The chemical problem at this site on a DUF7793 domain-containing protein from Bacteroidota was a mixed surface. Aliphatic side chains lay among charged and polar ones on a helical face, beside aromatic strand residues and a loop bearing a glutamate. A binder has to cover the greasy parts of such a site without stranding the polar groups away from water or a partner.

The binder here was a nanobody, and each variant was made from the best design so far, called the template. All structures and binding outcomes below were computed predictions, not measurements.

Target sequence: MKKQSFKYITIWTNDEHPDVLFSAYASKLEITLDIAHELIRSRLEFCDGKPMYVLIDFTNVKSVTKEARDYMNSPDGGLKGVLGGAFLSANVVATLFINLFLKVSPPVVPAKFFTNRVDALVWLQKIRIEKLEFA

Starting nanobody: QVQLQESGGGLVQSGGSLRLSCAASRNISDFIEMGWYRQAPGNQRELVASILGKDFLRYVDSVKGRFTISRDIAENTVYLQMNSLNPEDTAVYYCKGVTLEGYEIIPYWGKGTQVTVSS

The two are predicted to dock like this:
Amino acid sequence: MKKQSFKYITIWTNDEHPDVLFSAYASKLEITLDIAHELIRSRLEFCDGKPMYVLIDFTNVKSVTKEARDYMNSPDGGLKGVLGGAFLSANVVATLFINLFLKVSPPVVPAKFFTNRVDALVWLQKIRIEKLEFA
Amino acid sequence: QVQLQESGGGLVQSGGSLRLSCAASRNISDFIEMGWYRQAPGNQRELVASILGKDFLRYVDSVKGRFTISRDIAENTVYLQMNSLNPEDTAVYYCKGVTLEGYEIIPYWGKGTQVTVSS
């Protein structure tokens, strides 16, 4: 198991699922563009640029600016080195709406929001297995 | 913290059937994954069958159509029904369960049960 705390985010792995990054943001974080750049730099530093599946706990995030959201969703920015993403949210209703929107307008990589960390990890493992069998 | 106990192994003739059981000391609906692995002498331990989450089933190619994994939540038990057994299925069969404790992923293993298929 490897674990590291950065300025805005704590990132870790475990030996059972070594290609999944777990992360949790700092308390009451308001993500601006500058913070988003630092979050992505931290992830890429942690994994030495290796492509990974990510499980991100958003429950501590207060807000995300439009510019930060656009950067975080960009292939050359926030999605750099991401094979698929599962995102934890405390808001059940918002999660349902976001997931419906993602179905209609799919992102560059598989992405889905969850309110339960077991369901998030199961989904990540399912898409990982399906990708390996298809490759 | 979690105990897994296999039963149902033994000696069987080629073409026969066995049913393995894995009883868990904890509610099996709490597991990310449960499954069966096997290890023959001189080989590495390999996946035989697993259930990821509620109903995502996986089988190694050599057992597809012959083996069936299932679970009974009320009995806290995972089963492996093994049909059309052949000598290549001879191995120690291990039950594995994977839990998520906070953000820690923790594997648990049973002690194993011997399956021997005679020709």
């Amino acid at each position: 198991m490897k674990k590291q705390s950065f300025k805005y985010i704590t990132i870790w792995t475990n030996d059972e699922h070594p290609d999944v990054l777990f992360s949790a943001y700092a308390s009451k974080l308001e993500i601006t563009l500058d913070i988003a750049h630092e979050l992505i730099r931290s992830r890429l530093e942690f994994c030495d640029g290796k492509p990974m599946y990510v499980l991100i706990d958003f429950t501590n995030v207060k807000s995300v600016t439009k510019e930060a959201r656009d950067y975080m969703n960009s292939p050359d920015g926030g999605l750099k080195g991401v094979l698929g993403g599962a995102f934890l949210s405390a808001n059940v209703v918002a999660t349902l709406f976001i997931n419906l929107f993602l179905k209609v307008s799919p992102p560059v990589v598989p992405a889905k929001f969850f309110t339960n960390r077991v369901d998030a990890l199961v989904w990540l493992q399912k898409i990982r297995i399906e990708k390996l069998e298809f490759a | 913290q979690v105990q897994l106990q296999e039963s149902g192994g033994g000696l069987v003739q080629s073409g026969g059937s066995l049913r393995l059981s894995c009883a868990a000391s904890r509610n099996i609906s709490d597991f990310i994954e449960m499954g069966w692995y096997r290890q023959a002498p001189g080989n590495q331990r390999e996946l035989v069958a697993s259930i990821l989450g509620k109903d995502f089933l996986r089988y190694v190619d050599s057992v597809k159509g012959r083996f069936t994994i299932s679970r009974d939540i009320a009995e806290n038990t995972v089963y492996l029904q093994m049909n059309s057994l052949n000598p290549e299925d001879t191995a120690v069969y291990y039950c594995k369960g994977v839990t998520l404790e906070g953000y820690e992923i923790i594997p648990y293993w049973g002690k194993g049960t011997q399956v021997t298929v005679s020709s």

Numbering runs sequentially along each chain rather than by an antibody scheme, and every swap was in the nanobody.

## Variant 1: Gly53→Leu

Computed against the template, Gly53→Leu in CDR2 was strongly negative for binding. The glycine had only grazed target Val122, and with leucine no reliable complex was predicted. There may have been no room for a side chain, or the loop may have needed glycine's backbone freedom.

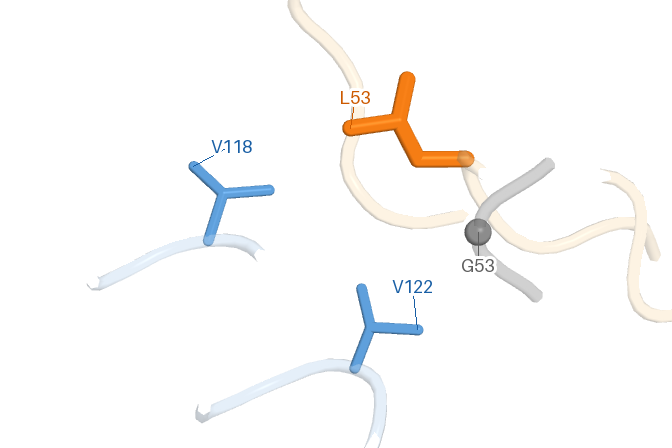
Gly53→Leu, with the old residue in gray, the new side chain in orange and target Val118 and Val122 in blue. Here and below, any dashes link polar atoms that lie close in one sampled model; a bond that most other predictions lack is treated as absent in the text.

## Variant 2: Glu104→Tyr

Introduced into the template, Glu104→Tyr in CDR3 produced no net change in predicted binding. The glutamate had no lasting partner, while tyrosine rested against target Met1. Touching a chain end apparently added little, and the swap was left out.

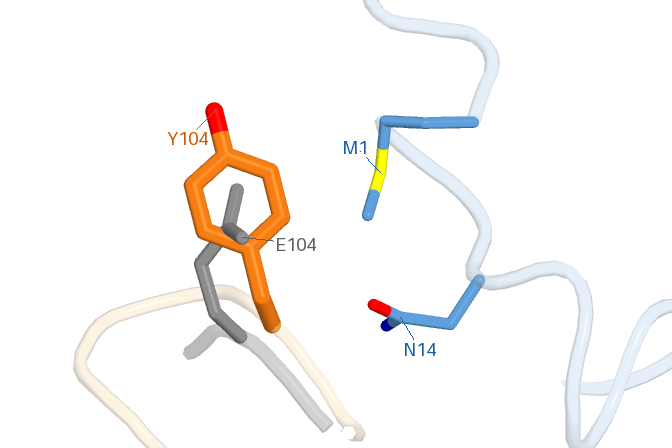
Glu104→Tyr with target Met1 and Asn14.

## Variant 3: Lys96→Tyr

What Lys96→Tyr did to modelled binding, relative to the template, was reduce it. This CDR3 lysine had formed a salt bridge with target Glu16. Tyrosine found no consistent contact, and binder Val98 also lost touch with Glu16. Either the missing charge or the bulky ring could have been responsible.

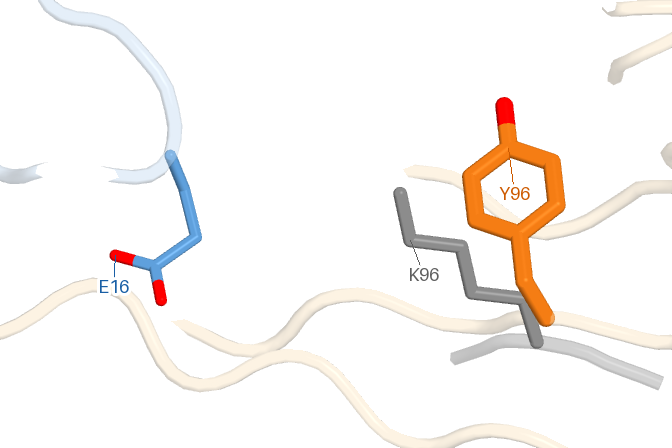
Lys96→Tyr with target Glu16.

## Variant 4: Pro107→Glu

The Pro107→Glu variant was predicted to perform on par with the template and was not kept. The CDR3 proline had brushed target Glu16. Glutamate pressed against it, bringing two negative charges together, while binder Lys96 lost its salt bridge and Val98 its contact there. These changes did not explain the even result, but suggested that the bridge was dispensable in this setting.

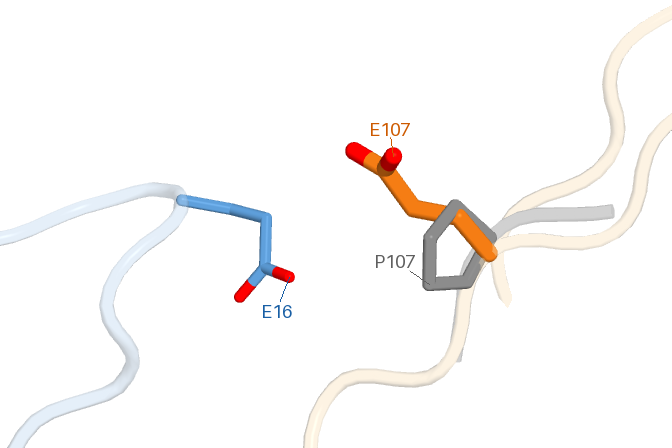
Pro107→Glu with target Glu16.

## Variant 5: Arg58→Leu and Lys96→Leu

In the computed comparison with the template, Arg58→Leu plus Lys96→Leu was heavily negative for binding. Arg58 in CDR2 had lain against target Ile129, and Lys96 had paired with target Glu16. With both long, positive side chains replaced, the nanobody could not be placed reliably, and neither swap could be singled out.

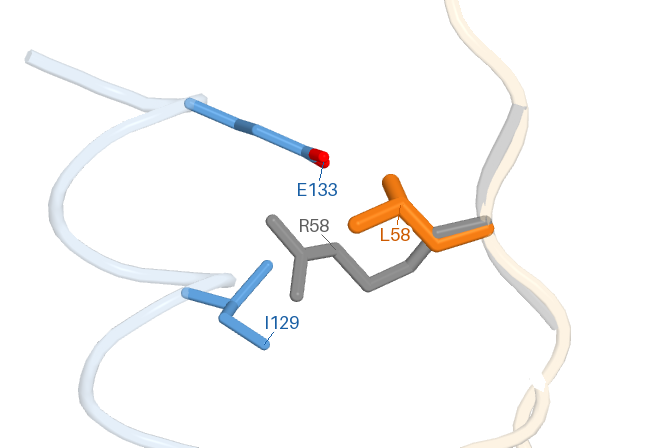
Arg58→Leu with target Ile129 and Glu133, the variant superimposed on the template's pose.

## Variant 6: Ile32→Leu

Putting Ile32→Leu into the template's CDR1 produced no real change in expected binding. Isoleucine had touched target Leu121, and leucine reached Val118 as well. The two equally sized aliphatic residues seemed to suit this hydrophobic patch similarly, and isoleucine stayed.

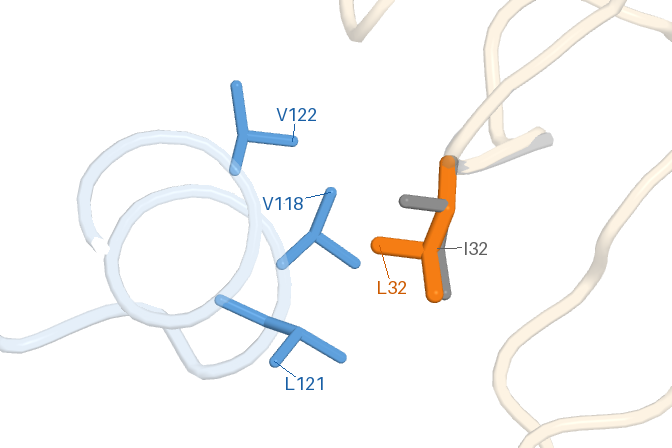
Ile32→Leu with target Val118, Leu121 and Val122.

## Variant 7: Leu52→Phe

The predicted effect of Leu52→Phe was to weaken binding relative to the template. The CDR2 leucine had nestled against target Val122, Gln125 and Lys126. Phenylalanine kept Gln125 but traded the others for Ile129, while binder Ile32 picked up target Val118. The rigid ring probably fitted this stretch of helix less well.

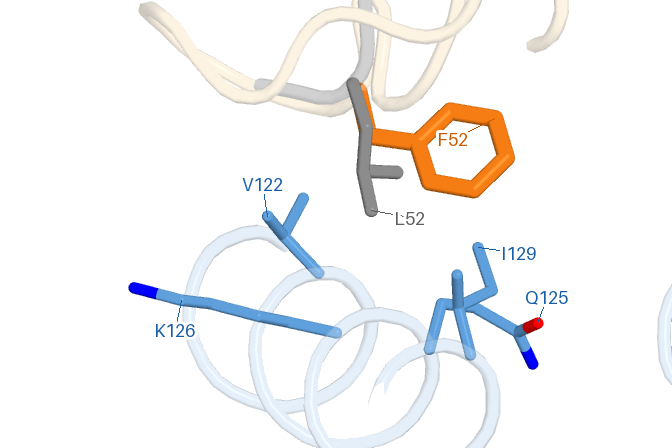
Leu52→Phe with target Val122, Gln125, Lys126 and Ile129.

## Variant 8: Leu52→Val and Ile105→Thr

With Leu52→Val and Ile105→Thr, the modelled nanobody performed about as well as the template, which was retained. Val52 only skimmed the helix. In CDR3, Thr105 kept isoleucine's contacts with target Asn14, Glu16 and His17, lost Phe22 and Leu121, and added a backbone hydrogen bond to Asn14.

Elsewhere, binder Ile32 gained target Val118 and Val122, and binder Phe56 reached target Glu130. Gains and losses may have cancelled.

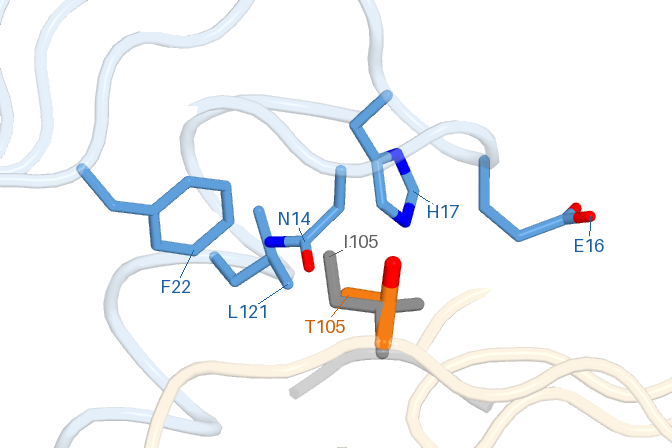
Ile105→Thr with target Asn14, Glu16, His17, Phe22 and Leu121.

## Variant 9: Leu52→Arg

Leu52→Arg, computed against the template, was sharply negative for binding. Leucine's fit against target Val122, Gln125 and Lys126 gave way to an uncertain docking. A long, positive side chain was probably ill suited to a partly greasy spot beside a lysine.

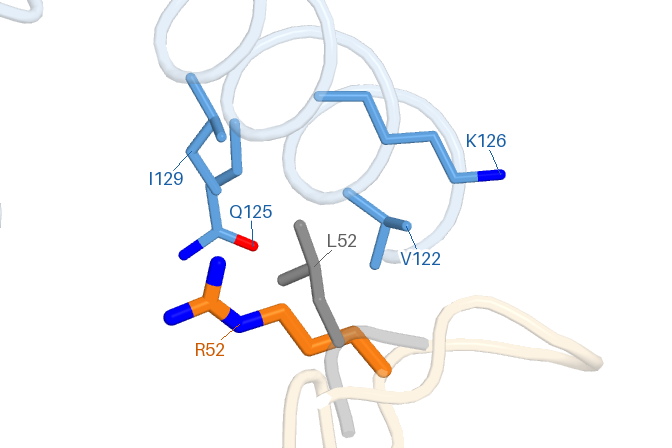
Leu52→Arg with target Val122, Gln125, Lys126 and Ile129.

## Variant 10: Ile32→Trp

Introduced into the template, Ile32→Trp produced a large loss in predicted binding. Isoleucine had sat on target Leu121, whereas tryptophan yielded no convincing complex. Since leucine had been tolerated, the indole's bulk was the likely trouble.

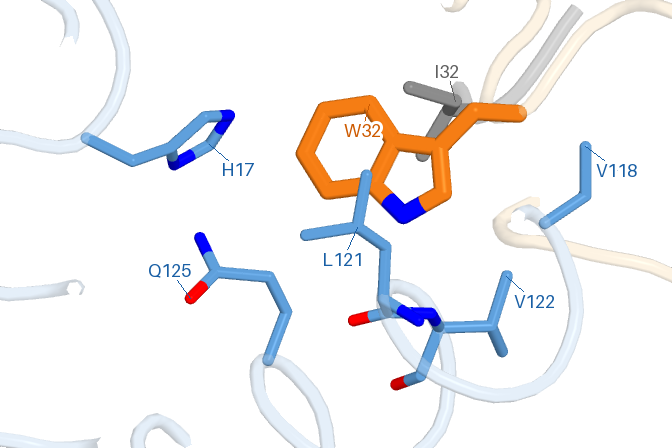
Ile32→Trp with target His17, Val118, Leu121, Val122 and Gln125.

## Variant 11: Phe56→Ala

What Phe56→Ala did to the template's computed binding was cut it severely. The CDR2 ring had spanned target Lys126 and Ile129. Alanine reached only Lys126, and binder Val98 also came off target Glu16. A methyl group was presumably too small to shield Ile129 from water.

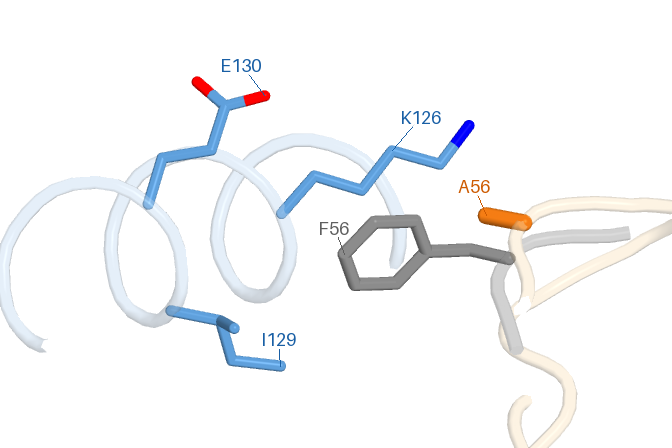
Phe56→Ala with target Lys126, Ile129 and Glu130.

## Variant 12: Leu52→Gly and Arg58→Trp

The variant combining Leu52→Gly and Arg58→Trp was predicted to perform far worse than the template. Glycine removed the side chain covering target Val122, Gln125 and Lys126, and tryptophan put a broad ring where arginine had met target Ile129. No dependable arrangement emerged, and either swap could have caused that.

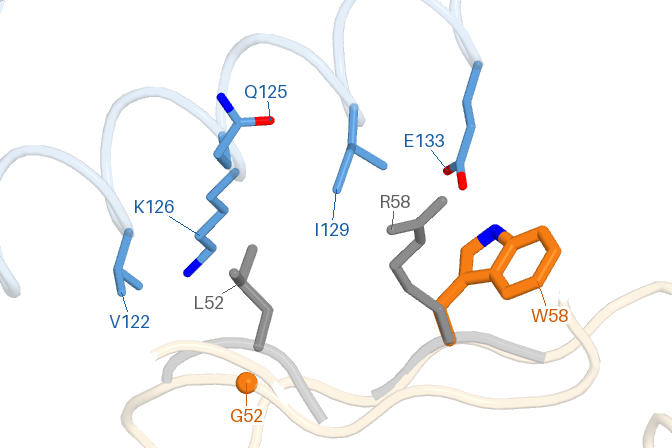
Leu52→Gly and Arg58→Trp, superimposed on the template's pose, with target Val122, Gln125, Lys126, Ile129 and Glu133.

## Variant 13: Arg58→Leu and Val98→Phe

Computed versus the template, Arg58→Leu with Val98→Phe was very unfavorable for binding. The original residues had touched target Ile129 and Glu16 respectively, but the variant's placement was too uncertain to read contacts from. Arg58→Leu had now appeared in two large losses, though never alone.

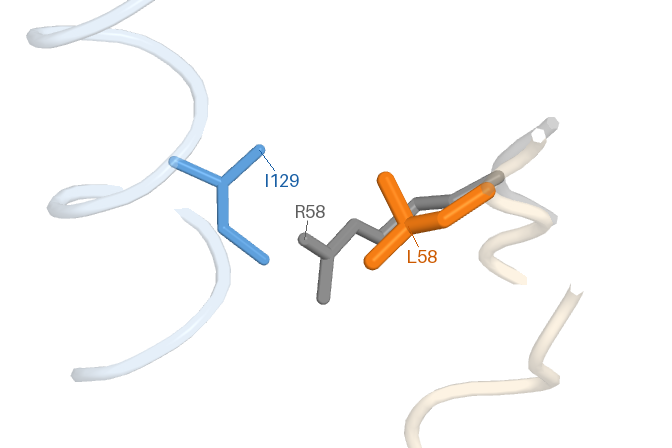
Arg58→Leu with target Ile129.

## Variant 14: Ile32→Lys

Placed in the template, Ile32→Lys produced a steep drop in modelled binding. The hydrophobic partner of target Leu121 became a charged residue, and no credible bound structure resulted. Burying an amine among aliphatic side chains was probably too costly.

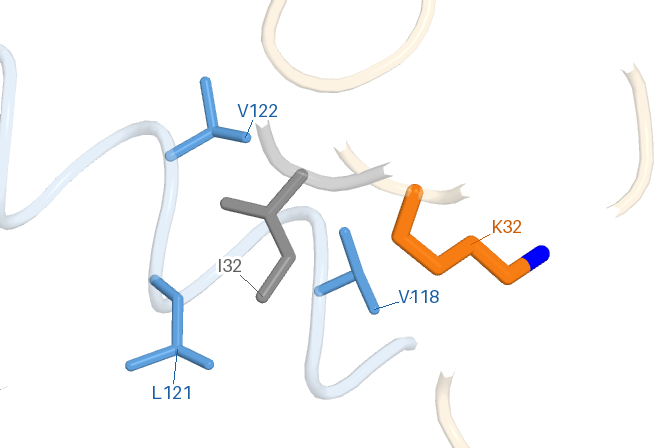
Ile32→Lys with target Val118, Leu121 and Val122.

## Variant 15: Arg58→Gly

The effect of Arg58→Gly was to lower predicted binding far below the template's. Without the side chain that had leaned on target Ile129, the nanobody had no well-defined position. Arginine's hydrocarbon stem may have supplied useful packing, although lost charge or a looser backbone could also explain the result.

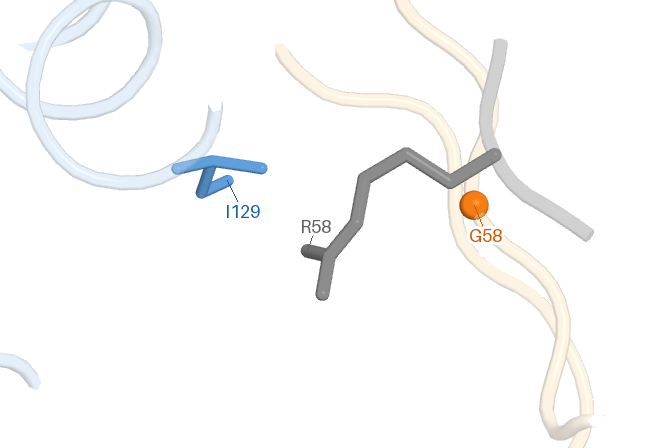
Arg58→Gly with target Ile129.

## Variant 16: Ile105→Val

Against the target, the Ile105→Val variant was predicted to perform better than the template, and it became the new one. Valine kept the contacts with target Asn14, Glu16, His17 and Phe22, giving up only Leu121. A shorter, still nonpolar side chain may have fitted more comfortably by the loop. The similarly sized but polar threonine had lost Phe22, albeit alongside another swap.

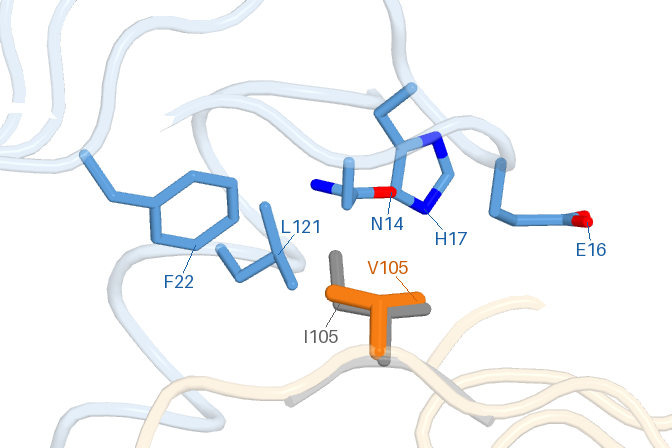
Ile105→Val with target Asn14, Glu16, His17, Phe22 and Leu121.

## Variant 17: Ile32→Val

Computed against the Val105 template, Ile32→Val was positive for binding and was carried forward. In that template, isoleucine touched target Leu121 and Val122, while valine touched only Leu121. The contacts alone did not explain the gain, but a snug hydrophobic spot would fit the leucine, tryptophan and lysine results too.

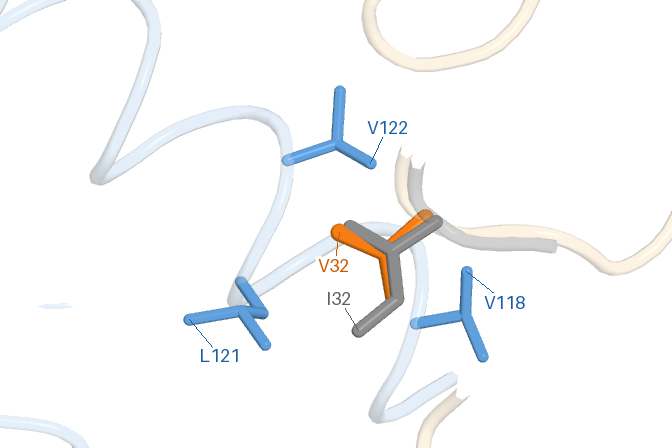
Ile32→Val with target Val118, Leu121 and Val122.

## Variant 18: Val98→Thr and Leu100→Phe

Introduced together into the template's CDR3, Val98→Thr and Leu100→Phe produced a gain in predicted binding, and both were kept. Threonine stayed against target Glu16, perhaps as a more agreeable polar neighbor. Phenylalanine retained leucine's contacts with target Arg117, Val118 and Leu121 and added Phe22, plausibly extending the hydrophobic cluster.

Nearby, binder Glu104 met target Met1, and binder Val105 gained a backbone hydrogen bond to target Asn14 while leaving Glu16. Binder Tyr103 stopped packing against target Asp57 and Leu88. Neither swap was tried alone, so the credit belonged to the pair.

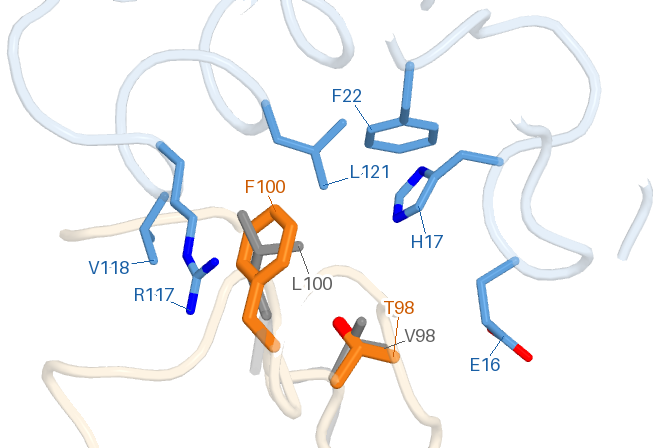
Leu100→Phe and Val98→Thr with target Glu16, His17, Phe22, Arg117, Val118 and Leu121.

## What the predictions favored

The best design carried Ile32→Val, Val98→Thr, Leu100→Phe and Ile105→Val. It was predicted to bind far better than the starting nanobody, with a confidently modelled interface.

Final nanobody: QVQLQESGGGLVQSGGSLRLSCAASRNISDFVEMGWYRQAPGNQRELVASILGKDFLRYVDSVKGRFTISRDIAENTVYLQMNSLNPEDTAVYYCKGTTFEGYEVIPYWGKGTQVTVSS

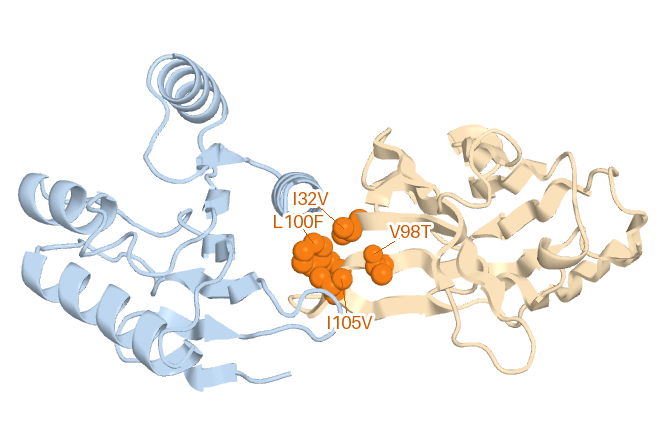
The whole final complex, with the target pale blue, the nanobody pale orange and side chains that differ from the start as orange spheres.

Along the target's helical face, the predictions favored a compact aliphatic residue at binder position 32 against Leu121, and an unchanged CDR2. That meant Leu52 against target Val122, Gln125 and Lys126, glycine at 53, and both the Phe56 ring and the long Arg58 side chain over target Ile129.

In CDR3, they favored Lys96 opposite target Glu16, a small nonpolar Val105 by the target loop, and the pairing of polar Thr98 with aromatic Phe100, which reached target Phe22. Binder Gly102 and Tyr103 made backbone hydrogen bonds to target Arg117 and Trp12 respectively, but were never varied.

The things to avoid, by these predictions, were aromatic bulk or positive charge at binder positions 32 and 52, leucine at 53, tyrosine at 96, and stripping the side chain back at 56 or 58.